The starting design is a 63-residue minibinder that lays two helices, joined by a short loop, against a largely helical target. That target is an SXP/RAL-2 family protein from Strongyloidea with an Ani s 5-like cation-binding domain. All structures and binding outcomes here are computed rather than measured.

Target sequence: MLLRICAAVMLLALTSATDRKGTVTSDEEETSKEPMGFKTADTPEFLKLASDSARKEYIELESNMNVPLGAMRIAQDAWAKKIGGSVLTAYQEHMAAQDLAKETEDARMNRTVENLSPAAQAADRVIRGIYSNETLTKKQINTEVSKKMKKLPRKVLNELTLASQ

Starting binder sequence: DEDEDEDDDDDDDDDEDSGEDLKILFLAAKAYFERIMIYQNKLSPRSYKIDMKNLFKEIYDDA

Predicted complex (target, then binder):
Amino acid sequence: MLLRICAAVMLLALTSATDRKGTVTSDEEETSKEPMGFKTADTPEFLKLASDSARKEYIELESNMNVPLGAMRIAQDAWAKKIGGSVLTAYQEHMAAQDLAKETEDARMNRTVENLSPAAQAADRVIRGIYSNETLTKKQINTEVSKKMKKLPRKVLNELTLASQ
Amino acid sequence: DEDEDEDDDDDDDDDEDSGEDLKILFLAAKAYFERIMIYQNKLSPRSYKIDMKNLFKEIYDDA
């Protein structure tokens, strides 16, 4: 499970770097490489298996900043079920691995934060609480986190960052 | 003296002096938010990069 998640992240990085070296091409290639995020290395397996139109539909869905997180997951699950086949299977494996990895990471962060200052512990509870609130949209989350982050002392931010390495 | 950009520099941050404070803030917080976003339930690794960009844009624009 953890190895799969690491591999997915590595694949994204490798393809991005390859894209840079394909830059023998870059000089005359498309500078409008905004879609380069959909290149093989930057794309989860279930999106690699999807048709171009299905992949586009998912990306448009995922880009909506005004959908609550809970509703977004329901829509993503419905998209995968509609496509079916190997795309659905790969999607379900990806989401299950991601769900378990998040659970594992939350437990690790809880242990690591216990050794930090009370202010850092409080900040972590607030910030991770915002990200776990499924009634919020990505836009609302960014707004709330921005407000909290601006009020945090630099020392607290440094503690949280060191704990996350 | 840091008012001047080197011509070829597309450094992360080119905003006069306050840009360095924001850059340091982003660096200090980056690892923390990356771990939160990578492991958030509904996001692929690609989506996490977009979410990081949007968060720091929100912080930067609001500053």

In the binder's first helix, Leu25, Tyr32, Phe33 and Ile36 cover a mostly nonpolar target surface that includes Ile127, Tyr131, Val145, Met149, Leu157 and Leu160. The second helix runs along target residues 138 to 149, with salt bridges from binder Asp51 and Glu58 to target Lys138 and Lys139. Every substitution is in the binder, and each variant is compared with the parent sequence, the best design up to that point.

## Variant 1: positions 28, 29, 32 and 55

The substitutions are alanine 28 to leucine, alanine 29 to valine, tyrosine 32 to phenylalanine and leucine 55 to valine. Both alanines make backbone hydrogen bonds to target Thr161, Tyr32 hydrogen-bonds to target Asp124, and Leu55 rests on target Asn142 and Val145.

The computed result is weaker binding, with no reliable placement of the binder. Crowding near Thr161 or loss of the tyrosine hydroxyl could each be responsible.

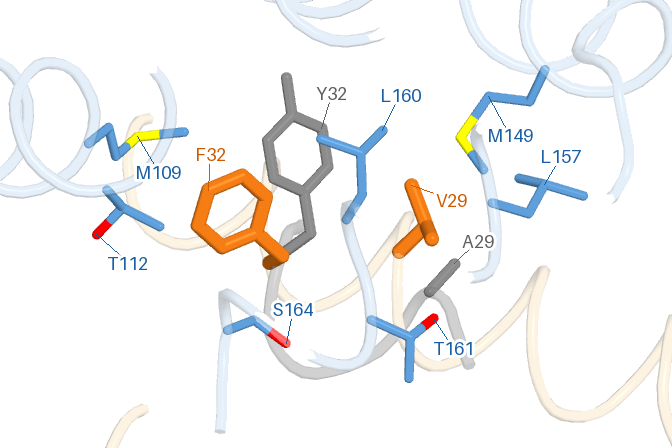
Tyrosine 32 to phenylalanine and alanine 29 to valine near target Met149, Leu160 and Thr161, with old side chains gray, new ones orange and target residues blue. These views use one predicted model apiece and draw its polar contacts as dashes; the text goes by what most predictions agree on, which may be fewer bonds.

## Variant 2: position 21

Aspartate 21, which only grazes target Arg154, is changed to arginine.

The predicted effect on binding is favorable. Arg21 hydrogen-bonds to the backbone of target Lys150 and Leu152, probably because its long side chain can offer donors to carbonyls at the end of a helix, which aspartate cannot. The binder shifts, bringing its Ile24 onto target Leu157 while its Phe33 loses several contacts. This variant becomes the parent sequence.

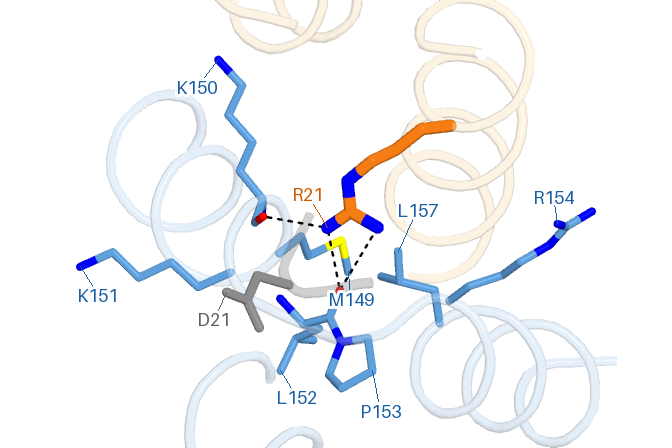
Aspartate 21 to arginine near target Lys150, Leu152 and Arg154, with the old binder laid onto the new pose.

## Variant 3: positions 21, 32, 43 and 54

This variant changes arginine 21 to tyrosine, tyrosine 32 to asparagine, leucine 43 to glutamine and asparagine 54 to glycine. Arg21 holds the target backbone, and Tyr32 lies among target Met109, Ile127, Met149 and Leu160. Leu43 and Asn54 touch target Glu62 and Met65, respectively.

Predicted target engagement is reduced, and the bound arrangement is uncertain. Removing both the arginine's hydrogen bonds and a well-packed ring is a plausible cause.

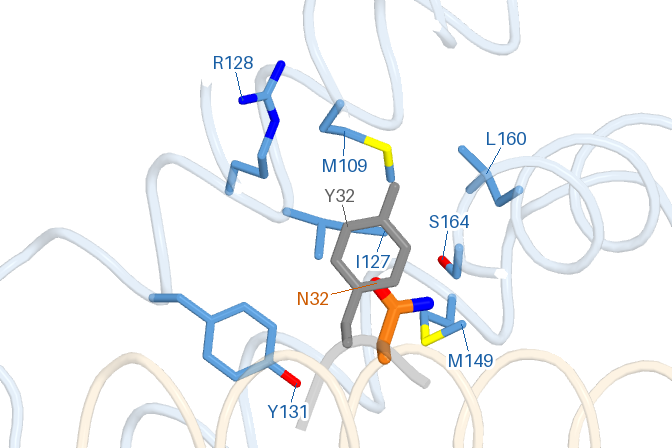
Tyrosine 32 to asparagine among target Met109, Ile127, Met149 and Leu160.

## Variant 4: positions 34 and 51

Here the substitutions are glutamate 34 to tyrosine and aspartate 51 to leucine. Glu34 has no lasting target contact, while Asp51 forms a salt bridge with target Lys138.

Should these be adopted, the target is expected to be held far more weakly. No dependable complex emerges. Leucine cannot pair with the lysine's charge, a likely cost, although Tyr34 may also contribute.

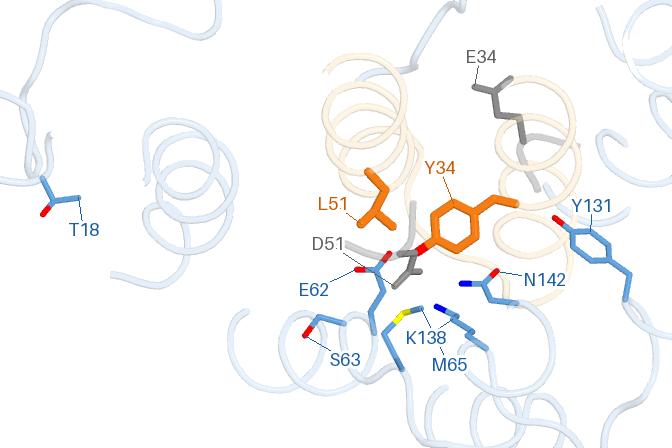
Glutamate 34 to tyrosine and aspartate 51 to leucine near target Met65, Tyr131, Lys138 and Asn142.

## Variant 5: position 26

Phenylalanine 26, which makes no consistent contact with the target, is changed to leucine.

Computed binding is essentially unaltered, so the parent sequence stays. In a shifted pose, Leu26 touches target Leu11 and binder Ala28 leaves target Met149. The position appears peripheral.

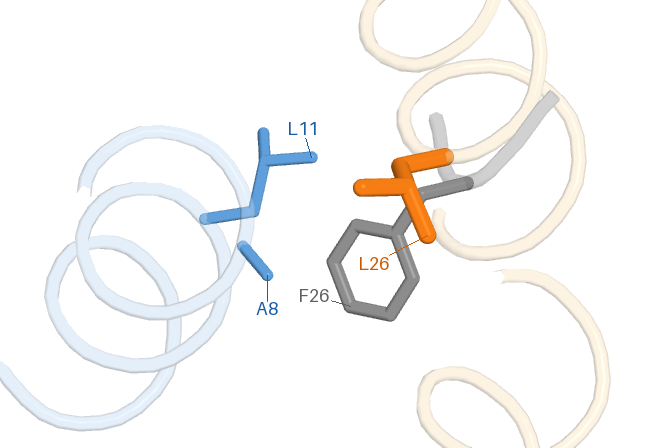
Phenylalanine 26 to leucine near target Ala8 and Leu11.

## Variant 6: positions 28 and 32

Alanine 28 to glutamine is paired with tyrosine 32 to histidine. Ala28 sits against target Met149 and Leu157, and Tyr32 combines nonpolar packing with its hydrogen bond to target Asp124.

The predicted effect is strongly detrimental, and the model cannot place the binder with confidence. Both substitutions bring more polar groups to a hydrophobic surface, which may explain the loss.

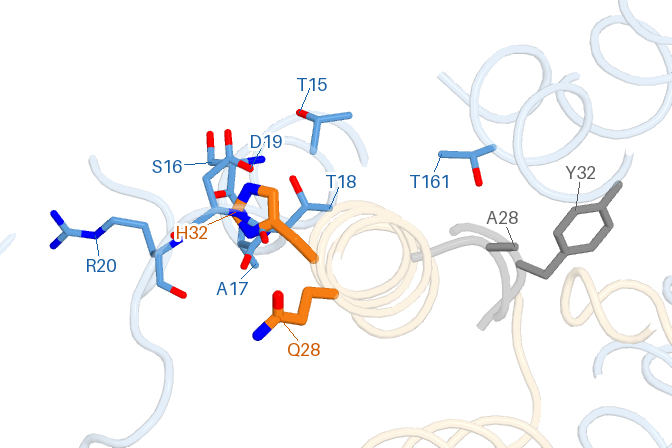
Tyrosine 32 to histidine and alanine 28 to glutamine, with the variant laid onto the earlier design's pose and target residues 15 to 20 and Thr161 drawn.

## Variant 7: position 44

Serine 44, a loop residue whose backbone hydrogen-bonds to target Glu62, is changed to tyrosine.

Modelled engagement falls below that of the parent sequence, and no trustworthy pose remains. A bulky ring may not fit where the loop approaches the target so closely.

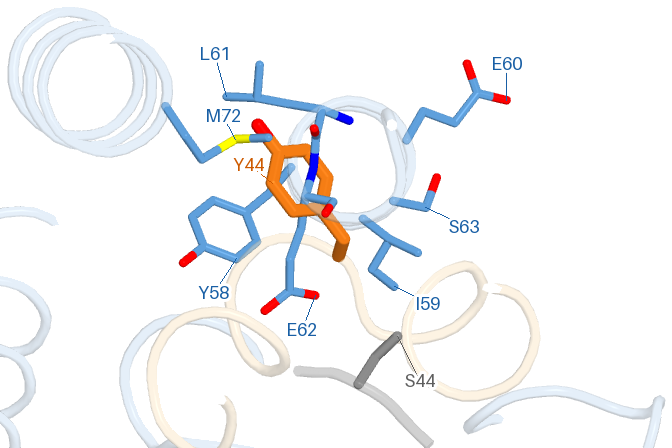
Serine 44 to tyrosine near target Tyr58, Glu62 and Ser63, with the variant laid onto the earlier design's pose.

## Variant 8: positions 55 and 59

The substitutions are leucine 55 to methionine and isoleucine 59 to leucine. The original residues lie against target Asn142 and Ser146, respectively.

With these adopted, the target would be held about equally tightly in the model, and the parent sequence is retained. Both replacements keep those packing partners, suggesting that similar hydrophobic side chains serve here. The binder moves, losing its loop's backbone hydrogen bonds to target Glu62 and gaining one from binder Asp61 to target Lys150.

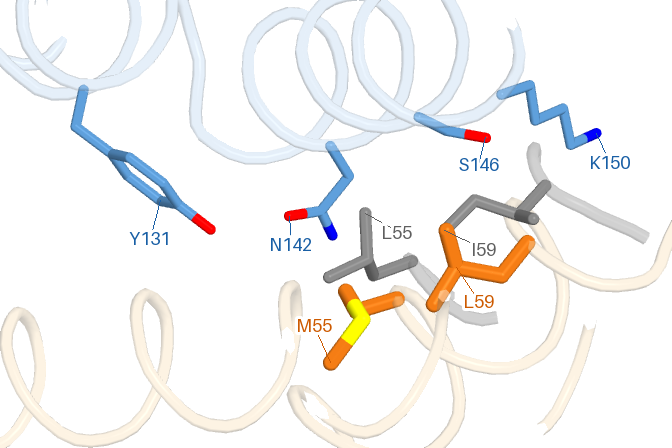
Isoleucine 59 to leucine and leucine 55 to methionine near target Asn142, Ser146 and Lys150.

## Variant 9: positions 20, 42, 47 and 54

This variant combines glutamate 20 to tyrosine, lysine 42 to leucine, serine 47 to histidine and asparagine 54 to leucine. Glu20 and Lys42 only brush the target, Ser47 hydrogen-bonds to target Glu62, and Asn54 touches target Met65.

The calculation gives weaker binding. His47 and Leu54 preserve the old contacts, Leu42 meets target Gln98, and Tyr20 stays marginal. The loop loses its backbone hydrogen bonds to Glu62, but variant 8 tolerates that, so the contacts do not clearly explain the decline.

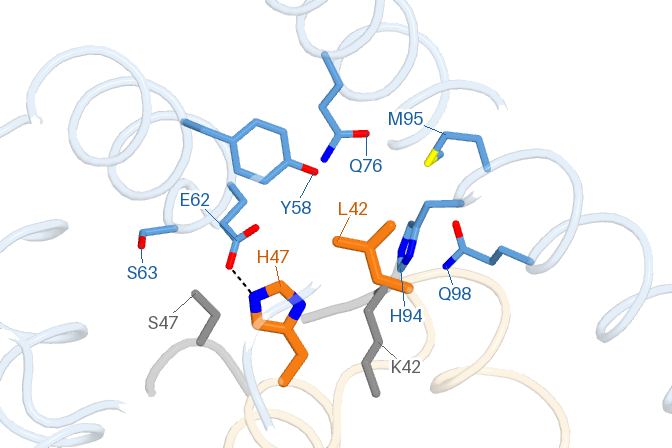
Lysine 42 to leucine and serine 47 to histidine near target Glu62, His94 and Gln98.

## Variant 10: positions 31, 40, 41 and 47

The substitutions are alanine 31 to lysine, glutamine 40 to tyrosine, asparagine 41 to leucine and serine 47 to threonine. Ala31 and Asn41 make only glancing contacts. Gln40 touches target Lys102 and hydrogen-bonds to the backbone of target Tyr131, and Ser47 bonds to target Glu62.

The computed effect is favorable, and all four substitutions enter the parent sequence. Tyr40 packs against target Lys102, Arg128 and Tyr131 and hydrogen-bonds to target Asp106 and Arg128. Leu41 reaches target Leu69 and Tyr131, while Lys31 and Thr47 behave much like their predecessors. Fuller coverage around Tyr131 is the likely benefit, although the pose also shifts and no substitution is tested alone.

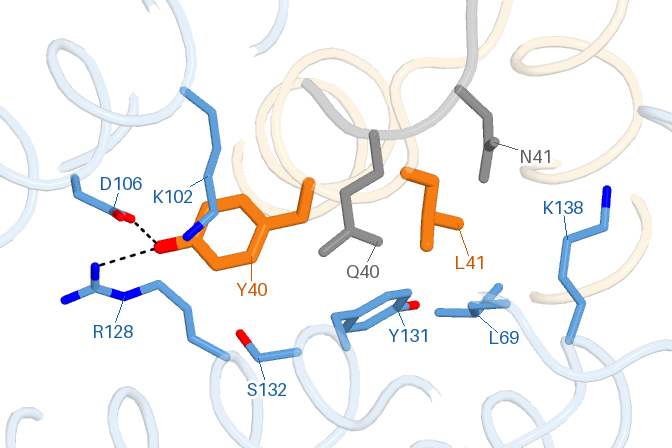
Glutamine 40 to tyrosine and asparagine 41 to leucine near target Leu69, Asp106, Arg128 and Tyr131.

## Variant 11: positions 37, 40, 42 and 43

This variant changes methionine 37 to alanine, tyrosine 40 to glutamine, lysine 42 to glycine and leucine 43 to proline. Met37 grazes target Tyr131, Tyr40 makes the contacts just described, Lys42 now forms a salt bridge with target Asp99, and Leu43 touches target Glu62.

Predicted engagement is greatly reduced, with no well-defined complex. The ring and the salt bridge are both removed, and glycine followed by proline may reshape the loop.

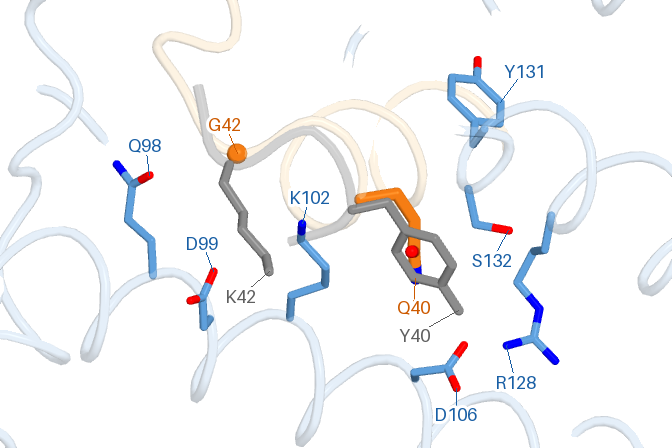
Tyrosine 40 to glutamine and lysine 42 to glycine near target Asp99, Lys102, Asp106 and Tyr131.

## Variant 12: positions 26 and 41

Phenylalanine 26 to serine accompanies leucine 41 to methionine. Phe26 scarcely reaches target Met149, and Leu41 lies on target Leu69 and Tyr131.

Should these be adopted, the predicted hold on the target is about the same, so neither is carried forward. Ser26 makes no persistent contact. Met41 keeps Tyr131 and trades Leu69 for target Lys138, apparently an even exchange.

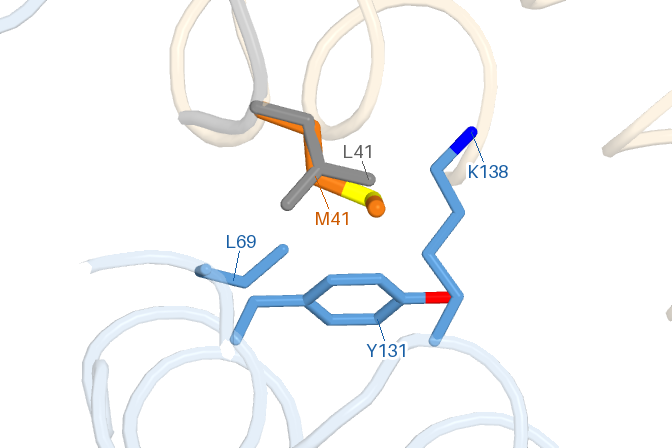
Leucine 41 to methionine near target Leu69, Tyr131 and Lys138.

## Variant 13: position 33

Phenylalanine 33 is changed to asparagine. In the current parent sequence, its ring contacts target Ile127, Tyr131, Val145 and Met149.

Computed binding is far weaker, and the binder has no reliable position. A small polar amide probably leaves this hydrophobic patch underfilled and finds few hydrogen-bond partners there.

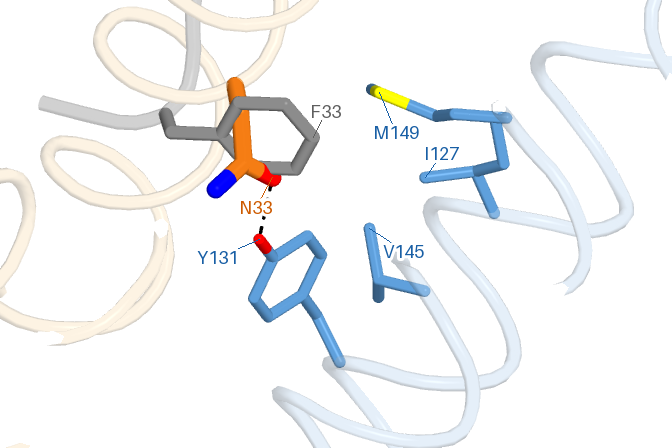
Phenylalanine 33 to asparagine among target Ile127, Tyr131, Val145 and Met149.

## Variant 14: positions 26 and 33

The substitutions are phenylalanine 26 to leucine and phenylalanine 33 to leucine. The first ring lies at the edge of target Met149, and the second occupies the patch just described.

The predicted effect is strongly favorable, and this variant becomes the parent sequence. Leu26 has no regular contact, and Leu33 touches only target Val145 and Met149. The helix resettles, with binder Ile24 gaining target Arg154 and Leu157 and binder Leu25 gaining Met149, while Tyr40 loses its hydrogen bond to target Arg128.

Leu26 alone is neutral in an earlier parent, which points to Leu33 without proving its role. A smaller side chain that remains hydrophobic may let the helix seat better.

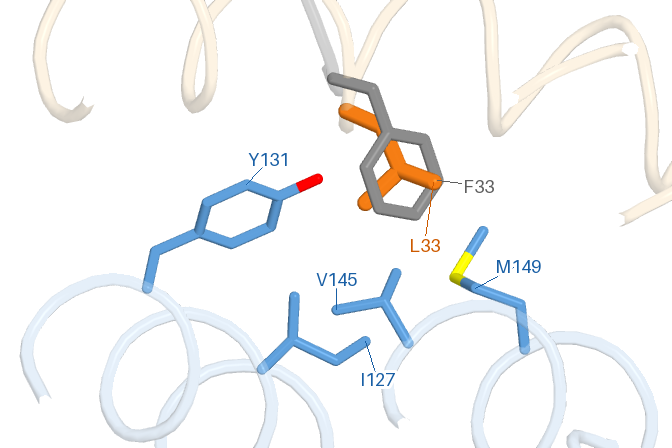
Phenylalanine 33 to leucine among target Ile127, Tyr131, Val145 and Met149.

## Variant 15: positions 20, 33, 45 and 59

This variant combines glutamate 20 to arginine, leucine 33 to alanine, proline 45 to lysine and isoleucine 59 to valine. Glu20 skims target Arg154, and Leu33 contacts target Val145 and Met149. Pro45 rests on target Cys6, Asp42 and Pro44, and Ile59 on target Ser146.

Modelled engagement is far below that of the parent sequence, and the placement is uncertain. Alanine may be too small for position 33, but the other substitutions could share the blame.

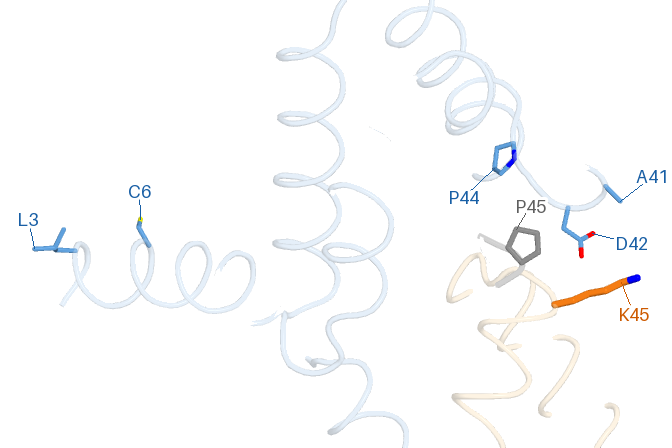
Proline 45 to lysine near target Cys6, Asp42 and Pro44.

## Variant 16: positions 22 and 51

Leucine 22 to arginine is paired with aspartate 51 to tyrosine. Leu22 has no stable target contact, and Asp51 pairs with target Lys138.

If these are adopted, the target is expected to be held far more weakly. Arg22 nevertheless bonds to the backbone of target Lys150 and Leu152, and Tyr51 hydrogen-bonds to target Asn142 and the Lys138 backbone. The salt bridge is lost, however, as in variant 4. Arg22 may also compete with binder Arg21 for the same site, and the first helix shifts, taking Ile24 off target Leu157.

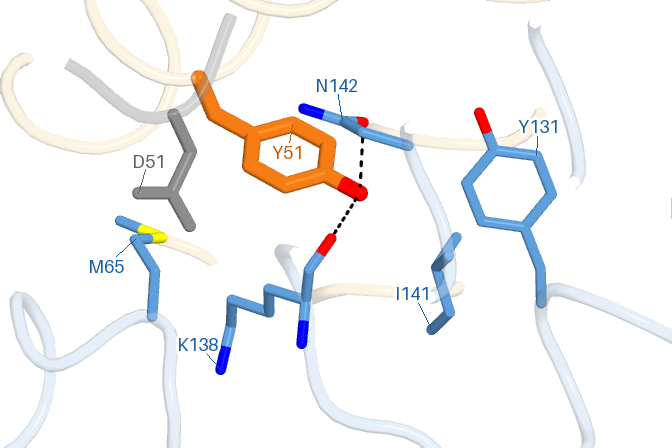
Aspartate 51 to tyrosine near target Met65, Lys138 and Asn142.

## Variant 17: position 39

Tyrosine 39, which lies across target Ala101, Lys102 and Glu105, is changed to alanine.

Computed binding is essentially unaltered, and the parent sequence stands. Ala39 still touches Lys102 and Glu105, so the ring appears to add little.

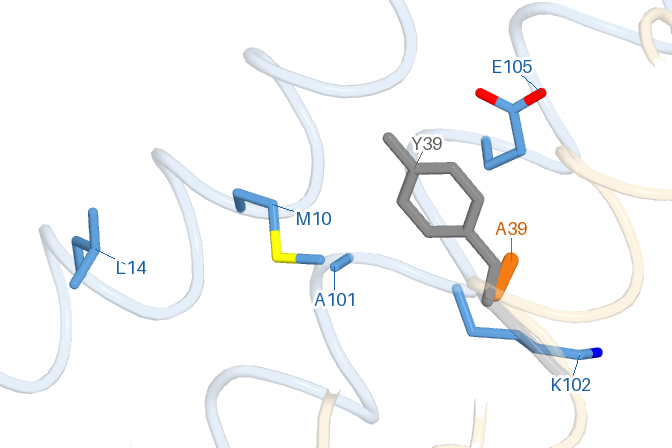
Tyrosine 39 to alanine near target Ala101, Lys102 and Glu105.

## The final design and what the target favors

The best design is variant 14, with a confidently modelled interface and far better predicted binding than the start. It carries Arg21, Leu26, Lys31, Leu33, Tyr40, Leu41 and Thr47.

Final binder sequence: DEDEDEDDDDDDDDDEDSGERLKILLLAAKKYLERIMIYYLKLSPRTYKIDMKNLFKEIYDDA

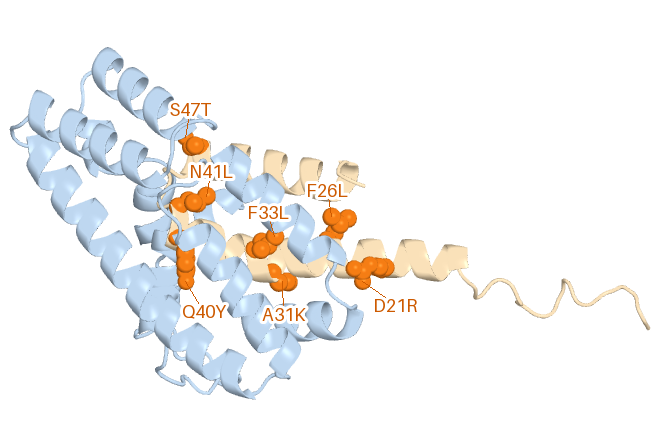
The whole final complex, with the target pale blue, the binder pale orange and side chains that differ from the start as orange spheres.

The predictions favor a first helix that seats hydrophobic side chains along target Val145, Met149 and Leu157, using binder Ile24, Leu25, a small Ala28 and Leu33. Position 33 appears to need a medium-sized nonpolar residue, and polar asparagine is best avoided. Arginine at position 21 anchors the helix to the backbone of target Lys150 and Leu152.

They also favor tyrosines at positions 32 and 40, which combine packing with hydrogen bonds to target Asp124 and Asp106. Leucine or methionine at 41 covers target Tyr131, and aspartate at 51 pairs with target Lys138. These preferences are less certain because they come from combined substitutions.

Positions 26 and 39 tolerate smaller residues, and 55 and 59 accept similar hydrophobic ones. The predictions argue against a bulky ring at loop position 44 and, more tentatively, against enlarging Ala28, replacing Tyr32 or giving up the charge at position 51.